Mutating a nanobody against an Arm DNA-binding domain-containing protein

The target is an Arm DNA-binding domain-containing protein from Pseudomonadota: MALTDIKVKTVKPKDKPYKLADGSGMYLLINTNGSKYWRMKYRFAGKEKMLSLGVYPDVTLADARQKRSEARKILAAGGDPGEAKKEEKIALQMSLKNTFEAIAREWHRSKADRWS

The starting nanobody, numbered sequentially along its chain: QVQLQESGGGLVQAGGSLRLSCAASGSTVSNYILGWYRQAPGKLRELVAAIDSDGDTEYADSVKGRFTISRDNAKNTVYLQMNSLKAEDTAVYYCNADDGRNYDDSQYWGQGTQVTVSS

Computed backbone of the complex, before any changes:
């Protein structure tokens, strides 16, 4: 059964962590202290794989469903949403590193020119 | 069937660091969400950190900026680097693996390792 905003807000913790499904492999994990995490199971190339979608309430039910929809679009296009996310994260890290290095080199070059 | 074995716990002074390890055997866990939970005396078990199959991480607010979860799929192992330790971090730390199926026995647990933070 699909979740509702009220259900997500009001579900109570149990003695052990438990899961509530929202369909298409997405579920809410309810921890014993009441914290709530969005997770998604999917299949790619015959393997079952898992994504973390974020923490309720920073990631709402609507936000989690949007992330699920984005992952499903990648799957429909023949891609792996997990690898796409990993590649995007790596590319961002490399871009930030290159920008920092470029700024550091420019500062150093500017300082050297001032000396004379 | 997945078996999880924690190591690296111990006694450490406040402000100190520890690194926990959890080795998985019986199956490859590269496709699972791996995590660390902790349970302090008289308290319920709580999620500390989790890492998905692609390396994306989640942390409890109480440990953000101090703890780092990582995984090494070649070694079938998950780690928790704990820095700037505080007395309230004292607990038994449990390794967890979530295979993503939606039924009661879809998670695997280690036996736990004690972390004690002293002044």
């Amino acid at each position: 059964m699909a979740l509702t905003d009220i259900k997500v807000k009001t579900v109570k913790p149990k003695d052990k962590p438990y899961k509530l499904a929202d369909g298409s492999g997405m579920y809410l994990l309810i921890n014993t202290n009441g914290s709530k995490y969005w997770r998604m199971k999917y299949r790619f190339a015959g393997k079952e794989k898992m994504l973390s979608l974020g923490v309720y309430p920073d990631v709402t039910l609507a936000d989690a469903r949007q992330k699920r929809s984005e992952a499903r679009k990648i799957l429909a296009a023949g891609g792996d949403p997990g690898e796409a996310k990993k590649e995007e994260k790596i590319a961002l890290q490399m871009s930030l590193k290159n920008t920092f290095e470029a700024i550091a080199r420019e500062w150093h070059r500017s300082k050297a020119d001032r000396w004379s | 069937q997945v078996q999880l074995q924690e190591s690296g716990g111990g006694l450490v002074q406040a402000g100190g660091s520890l690194r926990l390890s959890c080795a998985a055997s019986g199956s490859t866990v590269s496709n699972y969400i791996l995590g660390w939970y902790r349970q302090a005396p008289g308290k319920l078990r709580e999620l500390v950190a989790a890492i998905d199959s692609d390396g994306d991480t989640e942390y409890a607010d109480s440990v953000k900026g101090r703890f780092t979860i990582s995984r090494d799929n070649a070694k079938n192992t998950v780690y928790l680097q704990m820095n700037s330790l505080k007395a309230e971090d004292t607990a038994v730390y449990y390794c967890n693996a979530d295979d993503g199926r939606n039924y009661d026995d879809s998670q695997y647990w280690g036996q736990g390792t004690q972390v004690t933070v002293s002044s």

All structures and effects on binding described here are computed predictions, not measurements.

1. Ser53Asp, in the binder's CDR2, is predicted to diminish binding. The serine hydrogen-bonds to the backbone of target Met50, whereas the variant cannot be placed reliably on the target. A hydroxyl can donate a hydrogen bond and a carboxylate cannot, which may account for the loss.

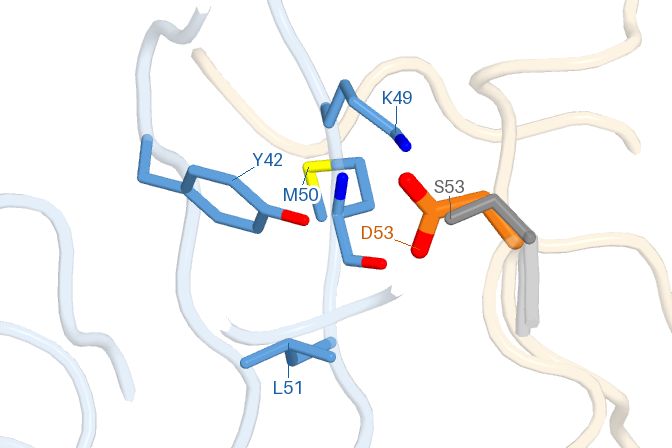
Ser53Asp overlaid on the earlier pose, with the old side chain gray, the new one orange and target Tyr42, Lys49, Met50 and Leu51 blue. Throughout, dashed lines are the polar contacts of just the one model drawn; a bond that most other predictions lack is treated as absent in the text.

2. Gly100Asp, in CDR3, is predicted to be harmful. The glycine only grazes target Lys19, Tyr27, Lys41 and Met50, and with aspartate no dependable complex emerges. Although the nearby lysines might welcome an acid, the loop may need glycine's small size or backbone freedom.

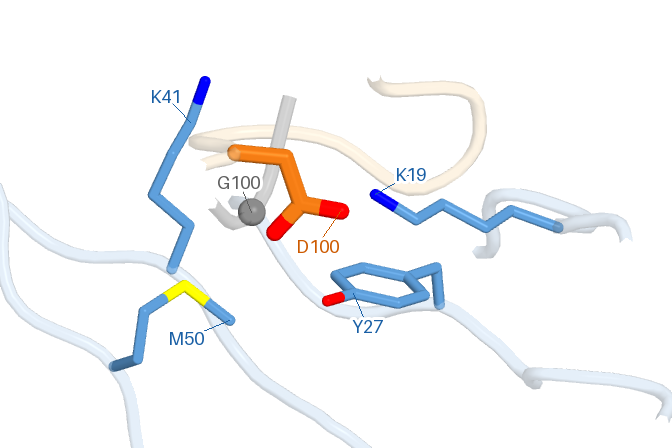
Gly100Asp overlaid on the earlier pose, beside target Lys19, Tyr27, Lys41 and Met50.

3. Predicted binding diminishes with Ile33Ala, in CDR1. Isoleucine rests against target Arg39 and Met50, while the alanine variant's placement is uncertain. A methyl group probably cannot cover the methionine and the arginine's nonpolar stem as the larger side chain does.

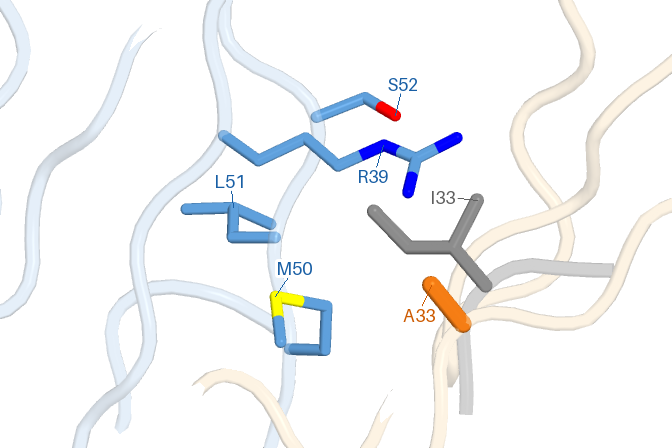
Ile33Ala with target Arg39, Met50, Leu51 and Ser52.

4. The CDR2 mutation Glu58Tyr is predicted to be harmful. Glutamate lies against target Tyr37 and Ser52 and hydrogen-bonds to the backbone of target Gly54. The variant has no convincing binding mode, perhaps because a rigid ring cannot reproduce that bond's geometry.

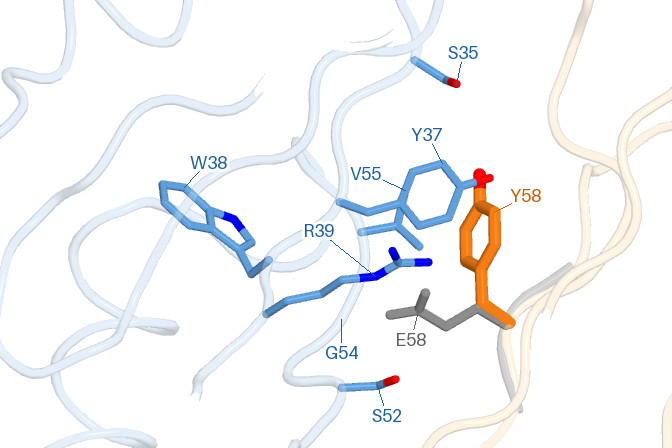
Glu58Tyr superimposed on the earlier pose, near target Tyr37, Ser52 and Gly54.

5. Asp98Asn, in CDR3, is predicted to diminish binding. The aspartate forms salt bridges with target Lys19 and Arg39 and a hydrogen bond with target Tyr27. Asparagine has nearly the same shape but is neutral, so the variant's lack of a reliable pose suggests that the charge itself matters.

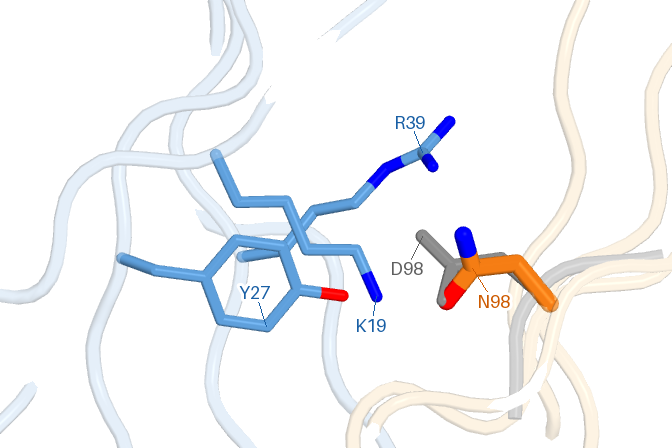
Asp98Asn superimposed on the earlier pose, among target Lys19, Tyr27 and Arg39.

6. Ser53Gln is predicted to be harmful. The serine's hydrogen bond to the backbone of target Met50 gives way to an uncertain complex. Glutamine can donate hydrogen bonds, so donor ability alone does not explain both this result and Ser53Asp. A short side chain bearing a hydroxyl seems to fit best.

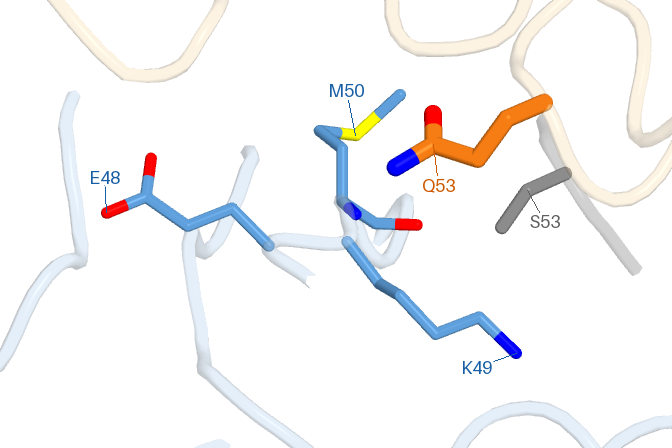
Ser53Gln beside target Glu48, Lys49 and Met50.

7. With Glu58Asp, binding is predicted to diminish. Glutamate reaches the backbone of target Gly54, while the variant has no well-defined position on the target. Aspartate keeps the charge but is one methylene shorter, which suggests that reach matters here.

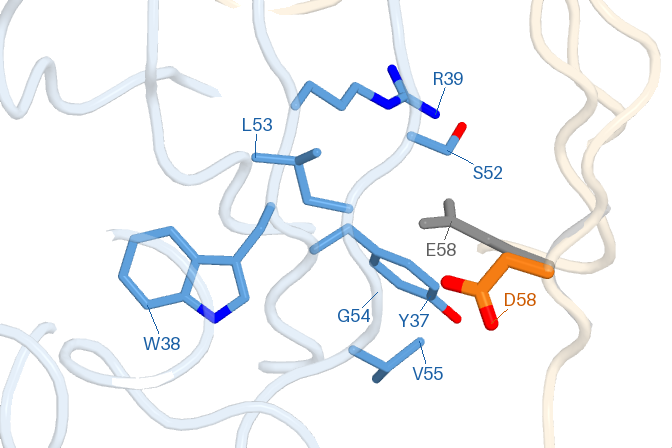
Glu58Asp laid onto the earlier pose, near target Tyr37, Ser52 and Gly54.

8. Arg101Asp, in CDR3, is predicted to boost binding. Both residues hydrogen-bond through their backbone to target Lys19, but aspartate adds a salt bridge to target Lys41. That attraction apparently outweighs the nearby like charge of target Glu48. Elsewhere, binder Tyr103 gains a backbone-to-backbone hydrogen bond with target Lys19, and binder framework residues Tyr37 and Leu44 settle against target Asn31 and Asn33, respectively. This variant becomes the best design so far.

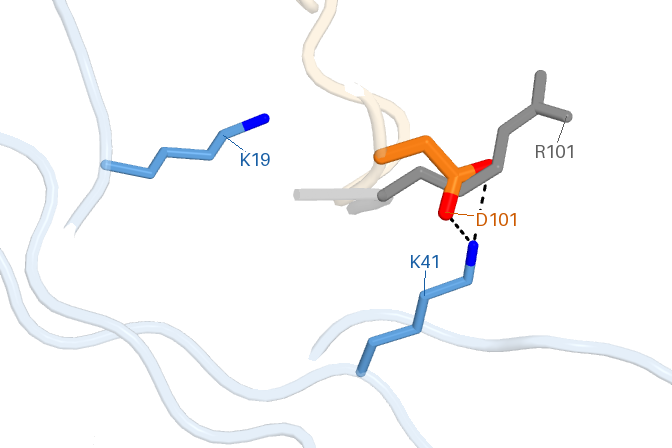
Arg101Asp with target Lys19 and Lys41.

9. Asp52Tyr, in CDR2, is predicted to be very harmful relative to that design. The aspartate sits against target Leu51 and Ser52, hydrogen-bonds to the latter's backbone and forms a salt bridge with target Lys85. Tyrosine yields no trustworthy pose, plausibly because it removes the charge and crowds a snug site.

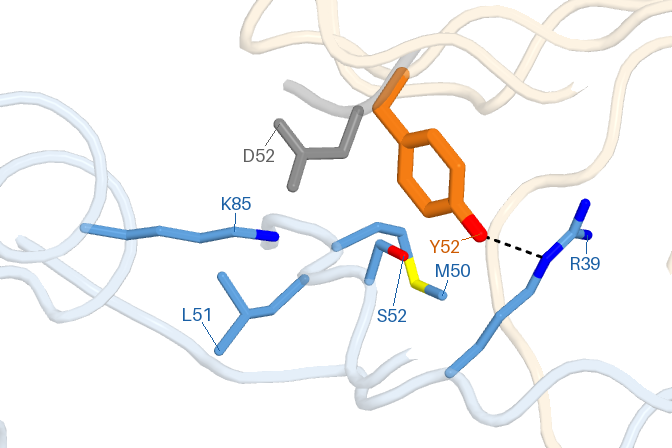
Asp52Tyr among target Arg39, Met50, Leu51, Ser52 and Lys85.

10. Asp54Gly, in CDR2, is predicted to be helpful. The aspartate forms a salt bridge with target Lys49 and rests on target Gly82, but it also lies near the target's acidic Asp80 and Glu83. Glycine merely brushes target Met50 and Lys86. Relief from repulsion, or an easier turn in the loop, may be worth more than the lost contacts. The mutation joins Arg101Asp in the best design so far.

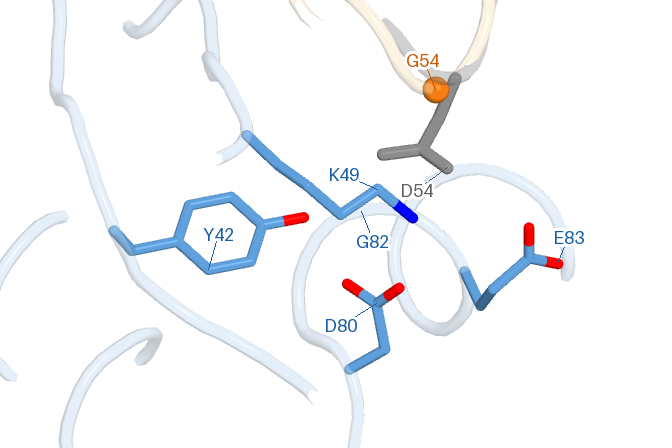
Asp54Gly with target Lys49, Asp80, Gly82 and Glu83.

11. Glu58His is predicted to diminish binding sharply. Glutamate contacts target Tyr37, Ser52 and the Gly54 backbone, whereas the histidine variant cannot be positioned with confidence. Taken with the tyrosine and aspartate variants, this suggests that the site wants both a carboxylate and the length to deliver it.

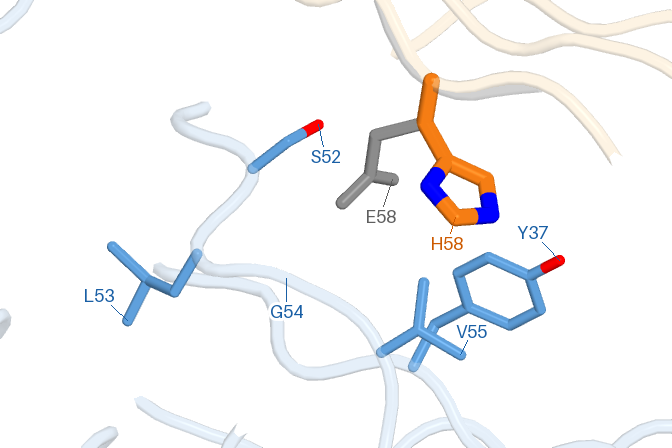
Glu58His laid onto the earlier pose, beside target Tyr37, Ser52 and Gly54.

12. Asp105Asn, in CDR3, is predicted to be harmless, leaving binding about the same. A salt bridge with target Lys16 fades to a glancing contact, and binder Trp109 no longer rests on target Pro17. The same substitution is unfavorable at binder position 98, so salt bridges appear to differ in worth. The mutation is not carried forward.

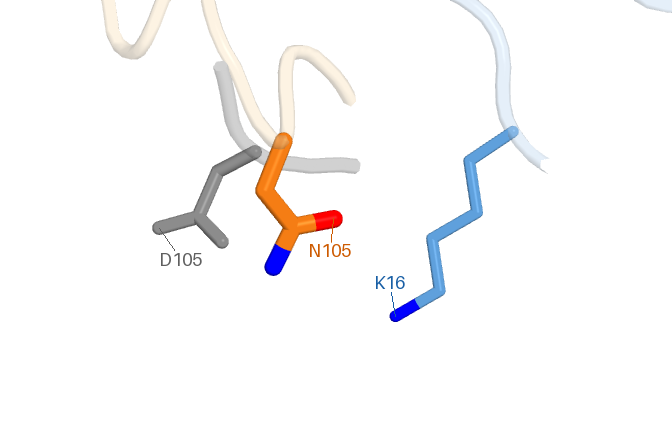
Asp105Asn beside target Lys16.

13. In CDR3, Gln107Val is predicted to be harmful. Glutamine skims target Pro17, Lys19, Leu29 and Arg39, while valine keeps no consistent contact with the target. Those light touches may add up, but they do not clearly explain the result.

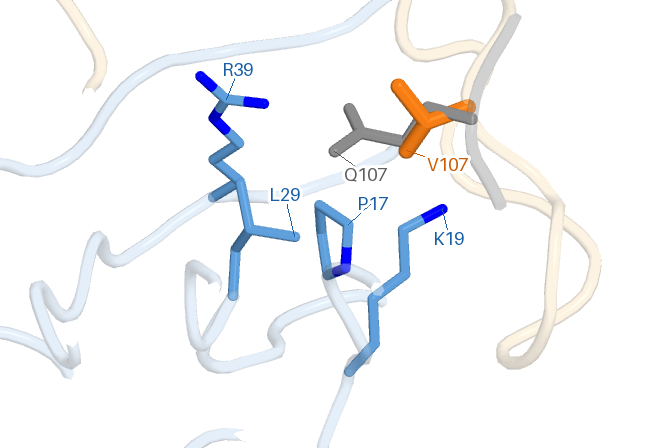
Gln107Val with target Pro17, Lys19, Leu29 and Arg39.

14. Tyr32Trp, in CDR1, is predicted to boost binding. Either ring makes only marginal contact with target Met50. Meanwhile, binder Asn31 loses its packing against target Glu48, as does binder Glu58 against target Ser52. The contacts do not explain the gain. The mutation is kept in the best design so far.

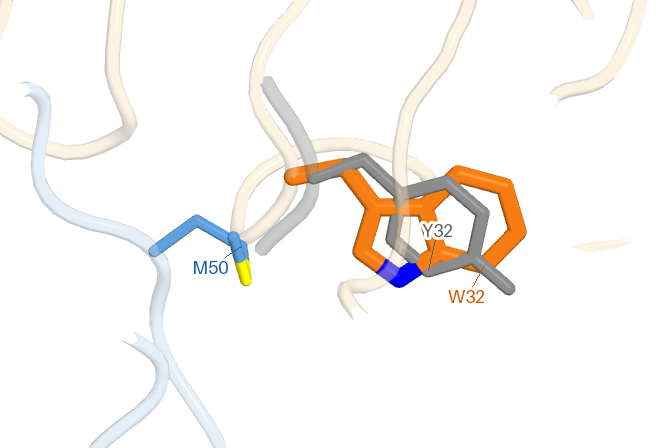
Tyr32Trp beside target Met50.

15. With Asp99Arg, in CDR3, predicted binding is greatly diminished. The aspartate is only loosely in touch with target Lys41 and Met50, yet the variant finds no credible pose. A long, positive side chain may be repelled by the lysine or may distort the loop.

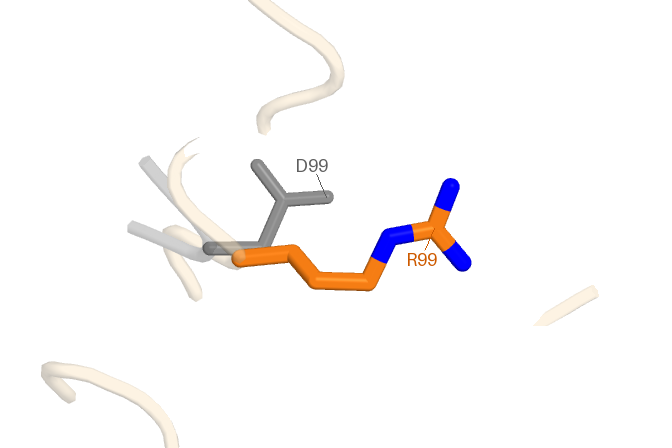
Asp99Arg, with no target residue close enough to be drawn.

16. The CDR1 mutation Asn31His is predicted to be harmful. Histidine retains the asparagine's packing against target Lys49 and its backbone-to-backbone hydrogen bond with target Met50, and it also leans on target Glu48. The contacts leave the decline unexplained, and they show that touching more of the target need not improve a design.

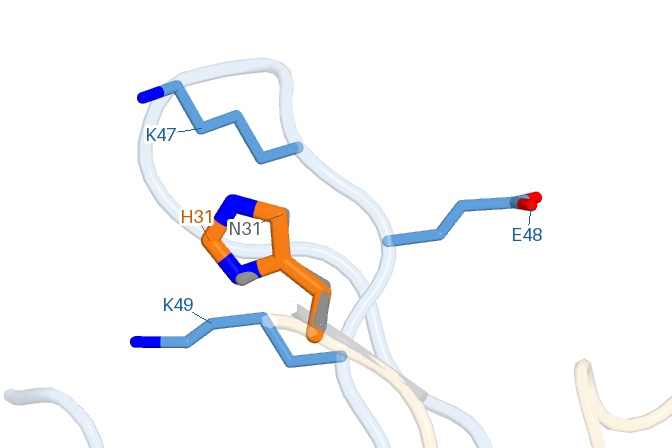
Binder Asn31His with target Lys47, Glu48 and Lys49.

17. Asp56Val, in CDR2, is predicted to be very harmful. Valine still lies against target Lys85 but gives up the aspartate's salt bridges to target Lys85 and Lys89. Binder Asp52 also loses its bridge to that same Lys85, while binder Leu44 gains contact with target Thr32. Packing apparently cannot replace charge pairing on this target helix.

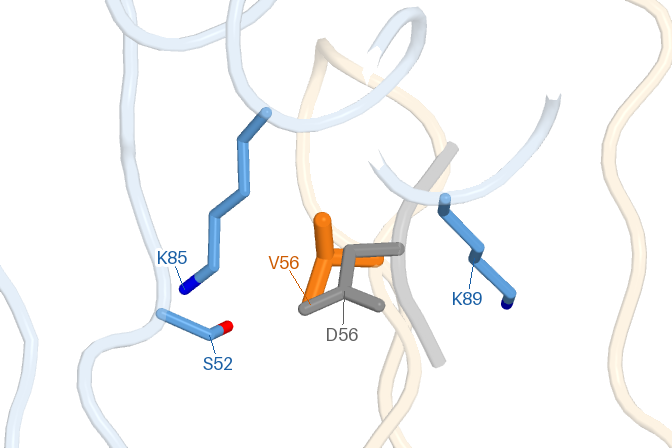
Asp56Val with target Ser52, Lys85 and Lys89.

The best design overall is variant 14, which carries Tyr32Trp, Asp54Gly and Arg101Asp. Its interface is modelled with confidence, and it is predicted to bind far better than the starting nanobody.

Its sequence is: QVQLQESGGGLVQAGGSLRLSCAASGSTVSNWILGWYRQAPGKLRELVAAIDSGGDTEYADSVKGRFTISRDNAKNTVYLQMNSLKAEDTAVYYCNADDGDNYDDSQYWGQGTQVTVSS

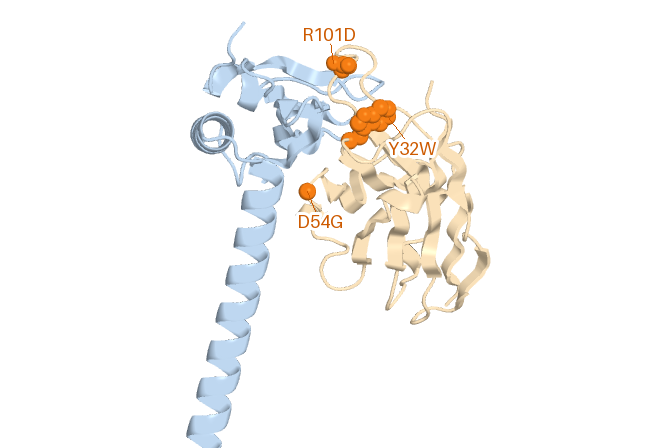
The final complex, with the target pale blue, the binder pale orange and the side chains that differ from the start shown as orange spheres.

Against this target, the predictions favor acidic side chains placed opposite its lysines and arginine. Binder Asp98 pairs with target Lys19 and Arg39, and binder Asp101 with target Lys41. On the helix, binder Asp52 pairs with target Lys85, and binder Asp56 with target Lys85 and Lys89. Acid is not favored everywhere, however. Glycine does better at binder position 54, near the target's own acids, and at position 100, while the charge at 105 appears dispensable.

Along the target strand from Lys49 to Gly54, the predictions favor a close fit. The binder does best with asparagine at 31, a substantial hydrophobic side chain such as isoleucine at 33, a small hydroxyl at 53 and the full reach of glutamate at 58. Binder Tyr103 and framework residues Tyr37, Leu44, Arg45, Leu47 and Trp109 extend the modelled interface, though no mutation tests them. Binder Trp32, Asp99 and Gln107 are preferred to the alternatives tried despite little direct contact.

The predictions argue against neutralizing binder Asp56 or Asp98, placing arginine at 99 or 101, shrinking Ile33, enlarging Ser53, or introducing rings at 31, 52 or 58.